# Antibody Fv variants against TnpB

The target was the IS66 family insertion sequence element accessory protein TnpB.

Target sequence: MILSSAIRAYVYAEAVDMRKSIDALGQIVAMSMGLNPLSGHVFVFIARRRDKAKLLVWDRHGFWVLYKRLERGRFADPARLAGNGIAMSELVAWLDGIDLSRVKRLPAVTASMVA

Starting Fv, numbered sequentially along each chain: VH: EVQLVESGGGLVQPGRSLTLSCGASGFTFSDHFMHWVRQAPGKGLEWVSGITDLGLFTGYADSVKGRFIISRDNAKNSLYLHMRSLTAEDTALYYCAKAPDFPGPPYTAFDYWGQGTLVTVSS VL: QSVLTQPPSVSAAPGQKVAISCSGSTSNIGVNFVSWYQQFPGTAPKLLLYDNNKRPSGIPDRFSGSKSGTSATLGITGLQTGDEAVYFCSTLDSKLKARLFGGGTKLTVL

Computed backbone of the complex, before any changes:
Amino acid sequence: MILSSAIRAYVYAEAVDMRKSIDALGQIVAMSMGLNPLSGHVFVFIARRRDKAKLLVWDRHGFWVLYKRLERGRFADPARLAGNGIAMSELVAWLDGIDLSRVKRLPAVTASMVA
Amino acid sequence: EVQLVESGGGLVQPGRSLTLSCGASGFTFSDHFMHWVRQAPGKGLEWVSGITDLGLFTGYADSVKGRFIISRDNAKNSLYLHMRSLTAEDTALYYCAKAPDFPGPPYTAFDYWGQGTLVTVSS
Amino acid sequence: QSVLTQPPSVSAAPGQKVAISCSGSTSNIGVNFVSWYQQFPGTAPKLLLYDNNKRPSGIPDRFSGSKSGTSATLGITGLQTGDEAVYFCSTLDSKLKARLFGGGTKLTVL
Repeated sequence: MILSSAIRAYVYAEAVDMRKSIDALGQIVAMSMGLNPLSGHVFVFIARRRDKAKLLVWDRHGFWVLYKRLERGRFADPARLAGNGIAMSELVAWLDGIDLSRVKRLPAVTASMVA
Repeated sequence: EVQLVESGGGLVQPGRSLTLSCGASGFTFSDHFMHWVRQAPGKGLEWVSGITDLGLFTGYADSVKGRFIISRDNAKNSLYLHMRSLTAEDTALYYCAKAPDFPGPPYTAFDYWGQGTLVTVSS
Repeated sequence: QSVLTQPPSVSAAPGQKVAISCSGSTSNIGVNFVSWYQQFPGTAPKLLLYDNNKRPSGIPDRFSGSKSGTSATLGITGLQTGDEAVYFCSTLDSKLKARLFGGGTKLTVL
């Protein structure tokens, strides 16, 4: 089974007020993260208390915001996930409360012969 | 080959306005973030402004925020910088710079630069 | 003084090596890729390295880069007189929402 691994999740390093608009979140992506908000990648914004998260996604026609509030507990500290992007499977695990800093991953293999 | 050609610089009085242009060729202009970077005589480089590939988002250095407006016309392969309320501290050579099409984030580097257009703000 | 701090100048003899440092913070170098630019007098800057340590086509492998914590380093080996230039580091600052350049380092080859 081949999953679409071209889509990645990028976590913003600083806490964000959950009242920010789609345009304000897009501005953070473009100007504070240096990424294209229209890329189709997922951009993750986390409240100061780590009880809320917004995911900004462009789909050909517009922006979606997926907003999750935990009624108990907190998301694991995302600080180690900022900068380089993570796989969508890692994002799903983190949204389920898994601390990715404690997860051992299979080594990546780079194949130059694909081209 | 990638070419970026700035124009519109000149001598202006403080408080006046000026519009810089950058004509682009040799690449698909609408696929790239574009930037203005300036260099005061004998000084270092200062990022001024950036604009996303479709123009939906813009950013500005604090020193120019509220005074400068970046825009682009993808049909004309042109980038613009409208500068208002100019002061002597805006005197610089203004470069048009292109973000790369490398696999990494396109906003993180400036792979091609124009020759610059000089703006002198003086009485 | 620049947010990204570089030594104002460095010098070395032809054939030797030199390292040029760029010191920043957790909101810039710590979380973002670093690029390096070479500028000869009277010319536009030229991209020398991107993504911390990658060379564009046409840049010889005697130019190298590294990043550790909140600092980045440009290394040049086998120095040539044609390497005399000003070298700038650059990165995005996520807190300031701005692209930063270091103050520049003038390399003299004696």

All structures and binding effects described here were predicted, not measured.

## Contacts around target residues 32–36

In trial 1, the predicted outcome of heavy-chain F33T was a large loss of binding. Phe33 had packed against target Leu35 and Asn36, whereas the variant could not be placed reliably. The small, polar threonine probably could not replace the ring's broad surface.

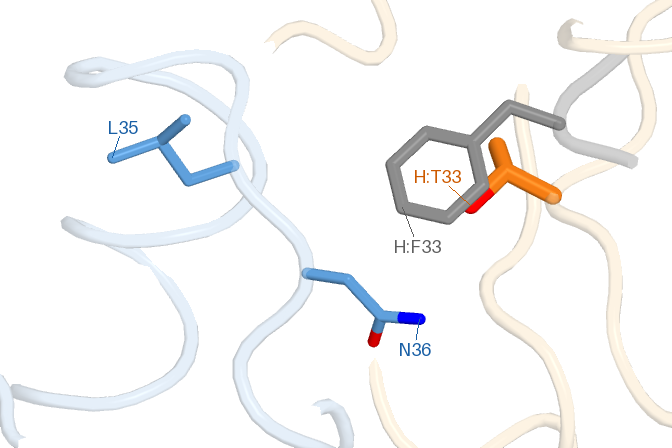
Heavy-chain F33T near target Leu35 and Asn36, with the old side chain gray, the new one orange and target residues blue. Dashes in these pictures mark polar contacts in a single prediction; some don't hold up in repeat predictions, and the text doesn't count them.

In trial 2, heavy-chain Y107F had no real effect on predicted binding, and the parent was kept. Tyr107 had grazed target Gly34. Phenylalanine rested against it more fully, while heavy-chain Pro105 lost contact with target Leu35. The hydroxyl appeared dispensable.

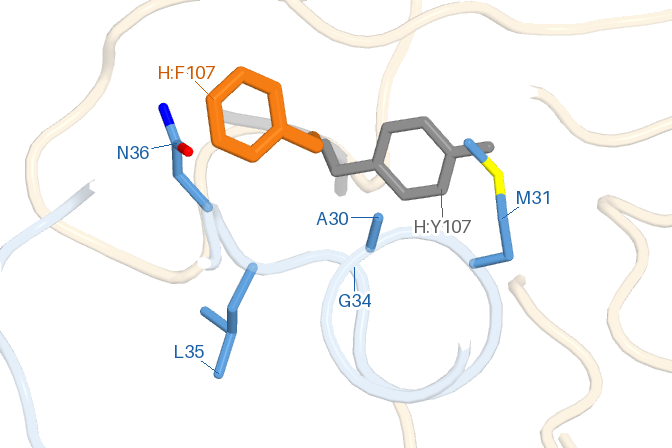
Heavy-chain Y107F near target Gly34, Leu35 and Asn36.

The light-chain L92D variant of trial 3 was predicted to bind far less tightly than the parent. Leu92 had lain against target Ser32 and Met33, and with aspartate no dependable complex emerged. Burying a carboxylate beside methionine was probably costly.

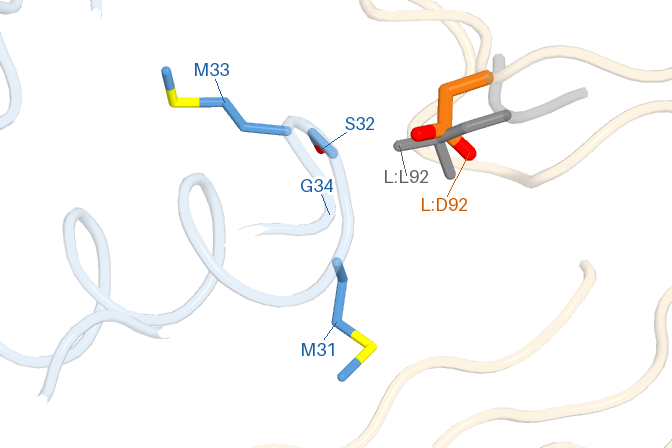
Light-chain L92D near target Ser32 and Met33.

## The heavy-chain CDR2 and CDR3 loops

In trial 4, predicted affinity following heavy-chain T52A decreased sharply. Thr52 had only brushed target Ala30 and Met31, yet the variant had no well-defined binding mode. Such light contacts did not explain the loss; threonine may have supported the loop's shape.

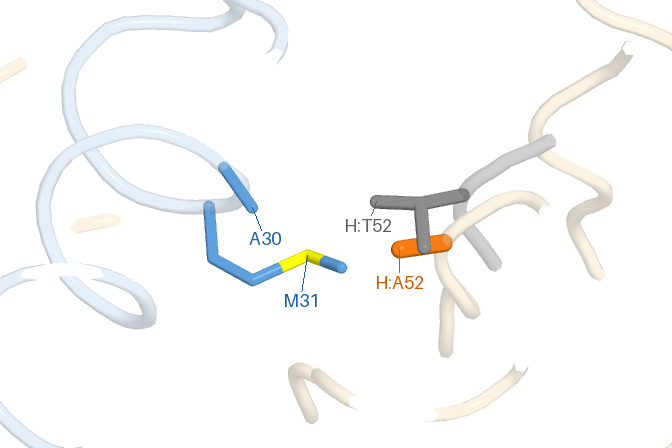
Heavy-chain T52A near target Ala30 and Met31.

In trial 5, modelled affinity following heavy-chain L56N, P103E and Y107F turned out much lower. Leu56 had packed on target Leu38, Pro103 had made no persistent contact, and the variant's placement was uncertain. Since Y107F alone was neutral, suspicion fell on losing the leucine pairing or the proline's rigidity.

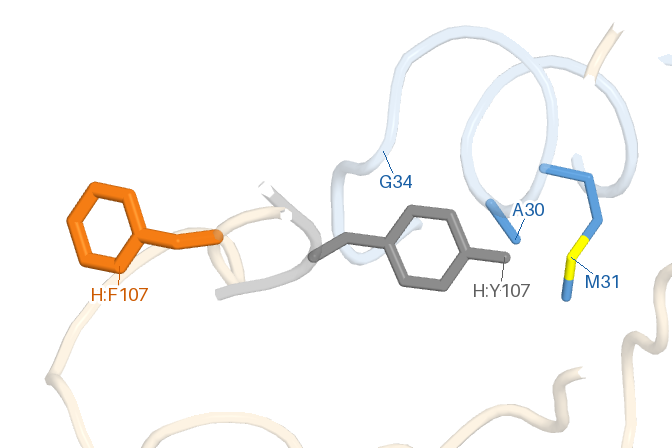
Heavy-chain Y107F near target Ala30, Met31 and Gly34.

## The light-chain CDR3 and neighboring heavy-chain positions

In trial 6, the predicted effect of light-chain K97E on binding was an improvement, and this variant became the parent. Lys97 had skimmed target Met31 and Ser32, while glutamate packed against both; light-chain Lys95 lost contact with target Glu14. No salt bridge appeared, so a closer fit may have mattered more than the reversed charge.

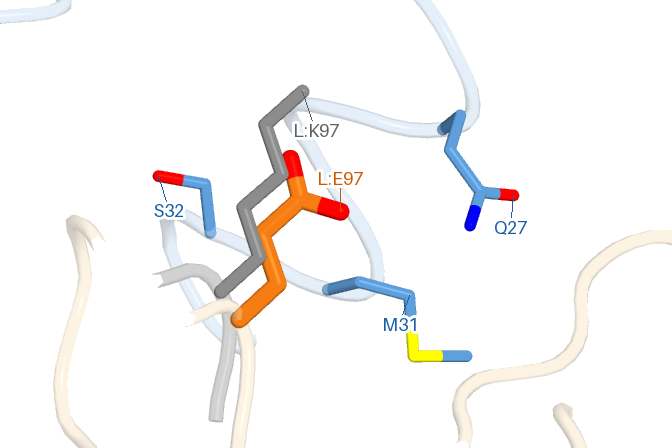
Light-chain K97E near target Met31 and Ser32.

In trial 7, the computed outcome of light-chain S94D and E97D was a large loss of binding. Ser94 had hydrogen-bonded to target Ser32, whereas Asp94 lay against target Tyr12 and bonded to it through the backbone. Asp97 exchanged packing on target Met31 and Ser32 for a hydrogen bond to Ser32, and light-chain Lys95 regained target Glu14. Shorter reach at 97, or an acid at 94 near Glu14, could have been responsible.

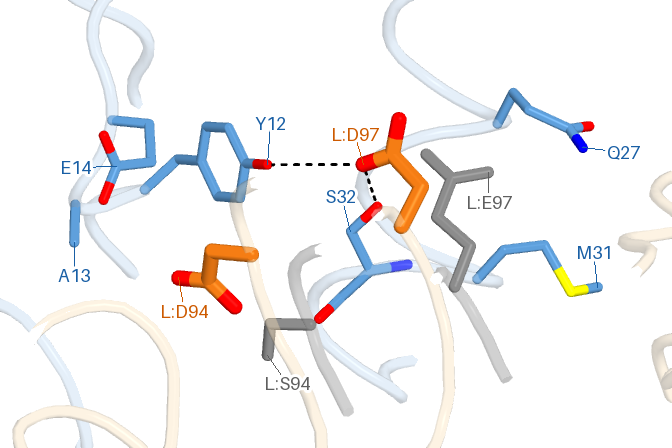
Light-chain S94D and E97D near target Tyr12, Glu14, Met31 and Ser32.

In trial 8, heavy-chain F33W with light-chain E97K was unfavorable for predicted binding. Phe33 had contacted target Asn36, and tryptophan also covered Ala30 and Leu35. Lys97 retained target Met31 but not Ser32. Reversing the earlier gain could have accounted for the decline, so tryptophan's own effect remained unresolved.

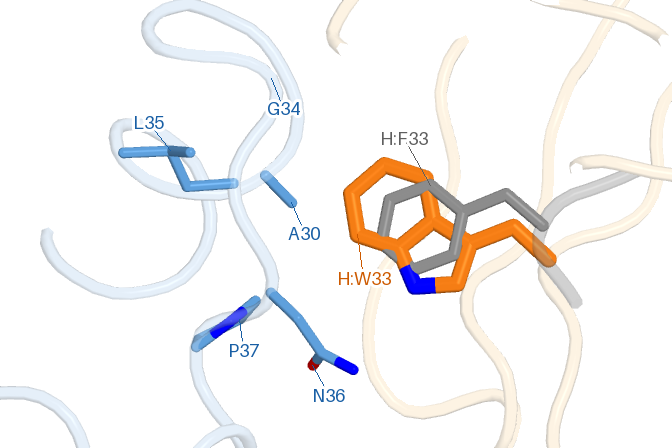
Heavy-chain F33W near target Ala30, Leu35 and Asn36.

The trial 9 variant, heavy-chain F33I with L56Y, was predicted to bind far less tightly than the parent. No reliable complex replaced the packing of Phe33 on target Asn36 and Leu56 on target Leu38. Isoleucine lacked a flat ring and tyrosine added bulk; either may have spoiled the fit.

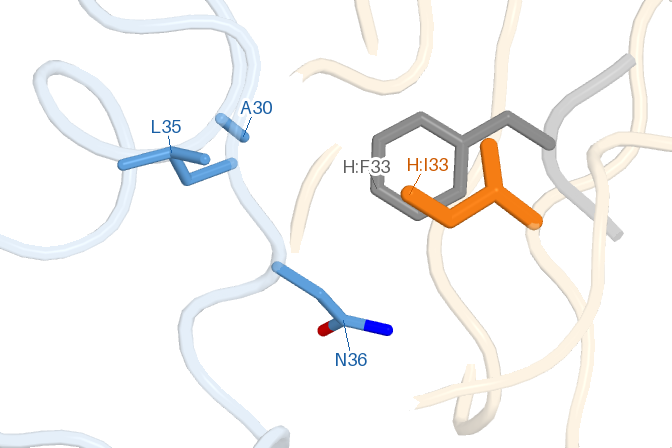
Heavy-chain F33I near target Ala30, Leu35 and Asn36.

In trial 10, expected affinity following heavy-chain F33R, L56F and Y107H fell steeply. The original residues had rested on target Asn36, Leu38 and Gly34, respectively, and the variant could not be positioned with confidence. This again suggested a need for an aromatic at 33, although no mutation was isolated.

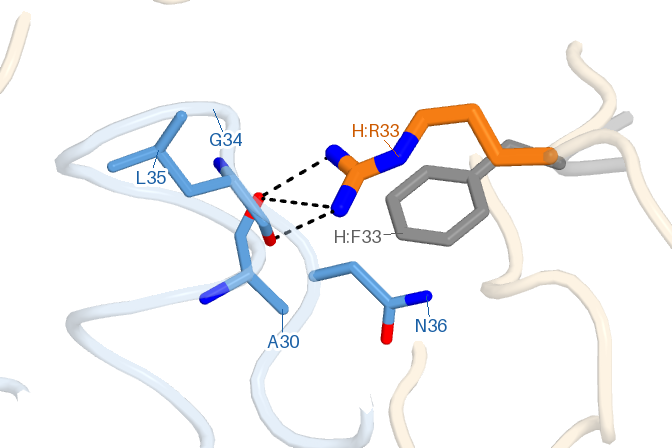
Heavy-chain F33R near target Gly34, Leu35 and Asn36.

In trial 11, predicted affinity following heavy-chain L54V and G59W with light-chain E97F turned out much lower. Leu54 had packed on target Leu38, Glu97 on target Met31 and Ser32, and Gly59 had just reached Met31. The variant had no settled binding mode, possibly because the new rings crowded the helix around Met31.

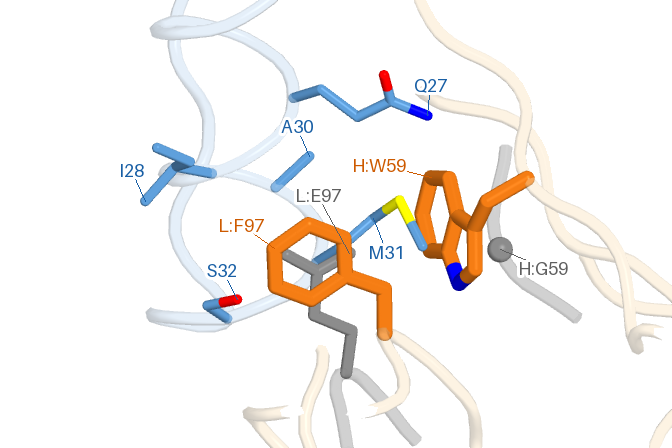
Light-chain E97F and heavy-chain G59W near target Met31 and Ser32.

## Loops facing target Leu35, Leu38 and Tyr12

In trial 12, the modelled effect of heavy-chain P106R was neutral, and the parent stayed. Pro106 had lacked a stable contact, while arginine lay against target Leu35 and hydrogen-bonded to the backbone of target Gly83. The cost of ordering a flexible side chain may have offset these additions.

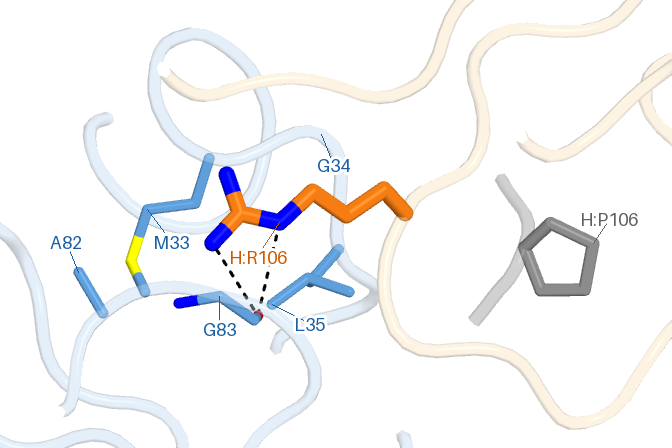
Heavy-chain P106R near target Leu35 and Gly83, with the old binder superimposed on the new pose.

In trial 13, the predicted outcome of heavy-chain L54K and F110L was a gain in binding, and both were carried forward. Lys54 preserved leucine's packing on target Leu38, presumably through its methylene groups. Neither residue at 110 touched the target consistently. Heavy-chain Leu56 gained target Phe63, and light-chain Ser94 packed on target Tyr12 but lost a bond to the Ser32 backbone. Light-chain Glu97 left target Met31. The loops may have resettled, but neither mutation could be credited alone.

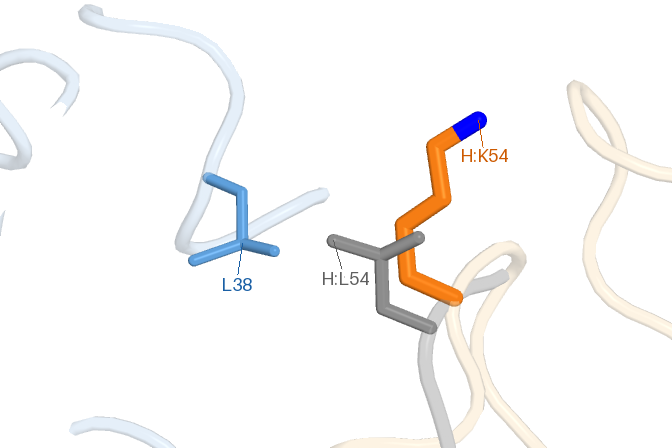
Heavy-chain L54K near target Leu38.

In trial 14, heavy-chain D53S was unfavorable for computed binding. Asp53 had hydrogen-bonded to target Asn36, which the shorter serine scarcely reached. New packing of heavy-chain Phe33 on target Ala30 apparently did not compensate.

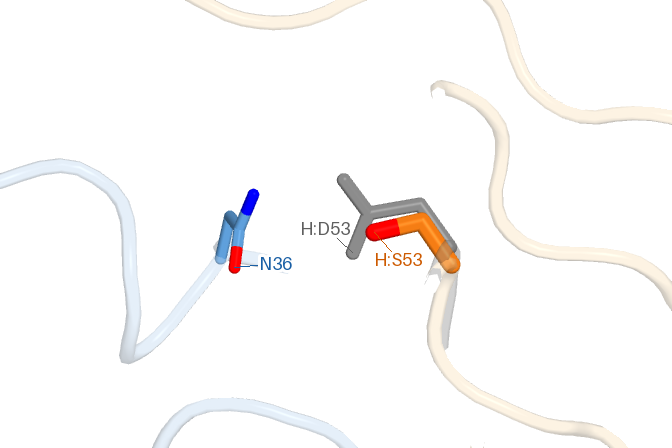
Heavy-chain D53S near target Asn36.

The trial 15 variant, heavy-chain A99V, P106R and T108I, was predicted to bind more tightly than the parent and replaced it. Position 99 remained without steady contact. Pro106 had by now packed on target Leu35, whereas arginine only grazed Gly34, Gly83 and Asn84. Ile108, unlike threonine, lightly touched target Met33 and Gly34.

Heavy-chain Phe33 gained target Ala30, while light-chain Leu92 and Ser94 gained target Ser32 and Glu14, respectively. Heavy-chain Asp53, Lys54 and Leu56 lost their respective contacts with target Asn36, Leu38 and Phe63. P106R had been neutral in an earlier parent, so the added nonpolar bulk may have helped shape the loop, though this was not tested separately.

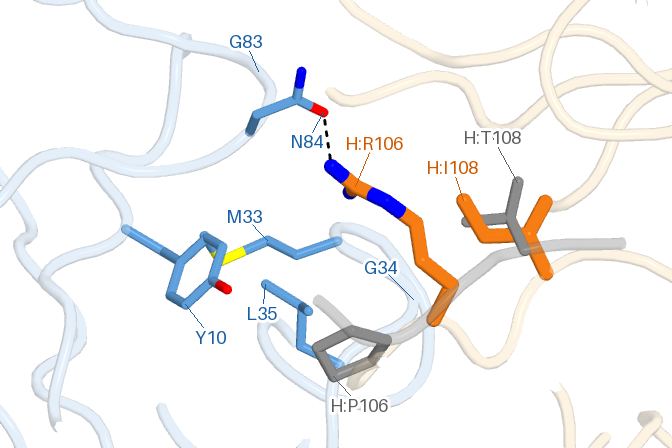
Heavy-chain P106R and T108I near target Met33, Gly34, Gly83 and Asn84.

In trial 16, predicted affinity following heavy-chain I108V and light-chain S94R decreased. Valine gave up isoleucine's light contacts, while Arg94 kept serine's backbone bond to target Tyr12 and packing on Tyr12 and Glu14, without forming a salt bridge. Light-chain Val31 and Leu92 lost target Ala13 and Met33, respectively. These losses may have outweighed the restored contacts of heavy-chain Asp53 with target Asn36 and Lys54 with target Leu38.

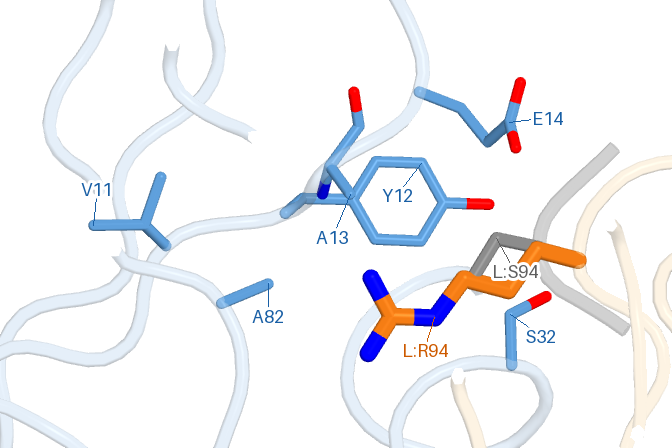
Light-chain S94R near target Tyr12, Ala13 and Glu14.

## The whole interface

The best design came from trial 15, carrying heavy-chain L54K, A99V, P106R, T108I and F110L with light-chain K97E. It was predicted to bind far better than the starting Fv, with a confidently modelled interface.

Final Fv: VH: EVQLVESGGGLVQPGRSLTLSCGASGFTFSDHFMHWVRQAPGKGLEWVSGITDKGLFTGYADSVKGRFIISRDNAKNSLYLHMRSLTAEDTALYYCAKVPDFPGPRYIALDYWGQGTLVTVSS VL: QSVLTQPPSVSAAPGQKVAISCSGSTSNIGVNFVSWYQQFPGTAPKLLLYDNNKRPSGIPDRFSGSKSGTSATLGITGLQTGDEAVYFCSTLDSKLEARLFGGGTKLTVL

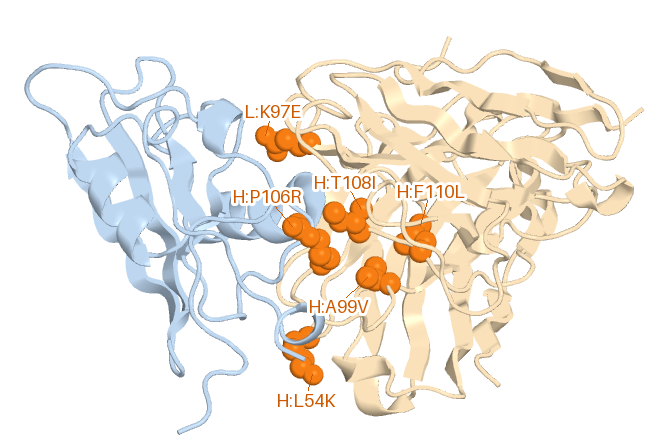
The final complex, with the target pale blue, the binder pale orange and side chains that differ from the start as orange spheres.

On the heavy chain, the predictions favored an aromatic at 33 against target Ala30 and Asn36. Leu56 covered target Leu38 and was replaced only in combinations, all of which fared poorly. Phe57, never mutated, spanned target Asp23, Gly26, Gln27, Pro37 and Phe63. Pro105 and Tyr107 met target Leu35, and Tyr107, where phenylalanine was tolerated, bonded backbone to backbone with target Gly34. Thr52 was preferred to alanine and Asp53 to serine, although the final design lacked the Asp53 hydrogen bond.

On the light chain, the predictions favored nonpolar Leu92 against target Ser32 and Met33, small, neutral Ser94 beside target Tyr12, and glutamate over lysine at 97. Val31, Phe33 and Lys95 extended the interface to target Ala13 and Ala82, Asn84 and Glu14, respectively.

They disfavored losing the ring at heavy-chain 33 or placing an acid at light-chain 92 and, less certainly, charge at light-chain 94 or bulky rings near target Met31. Preserving the nonpolar contacts while adjusting the surrounding loops fared best, and added contacts alone did not ensure tighter predicted binding.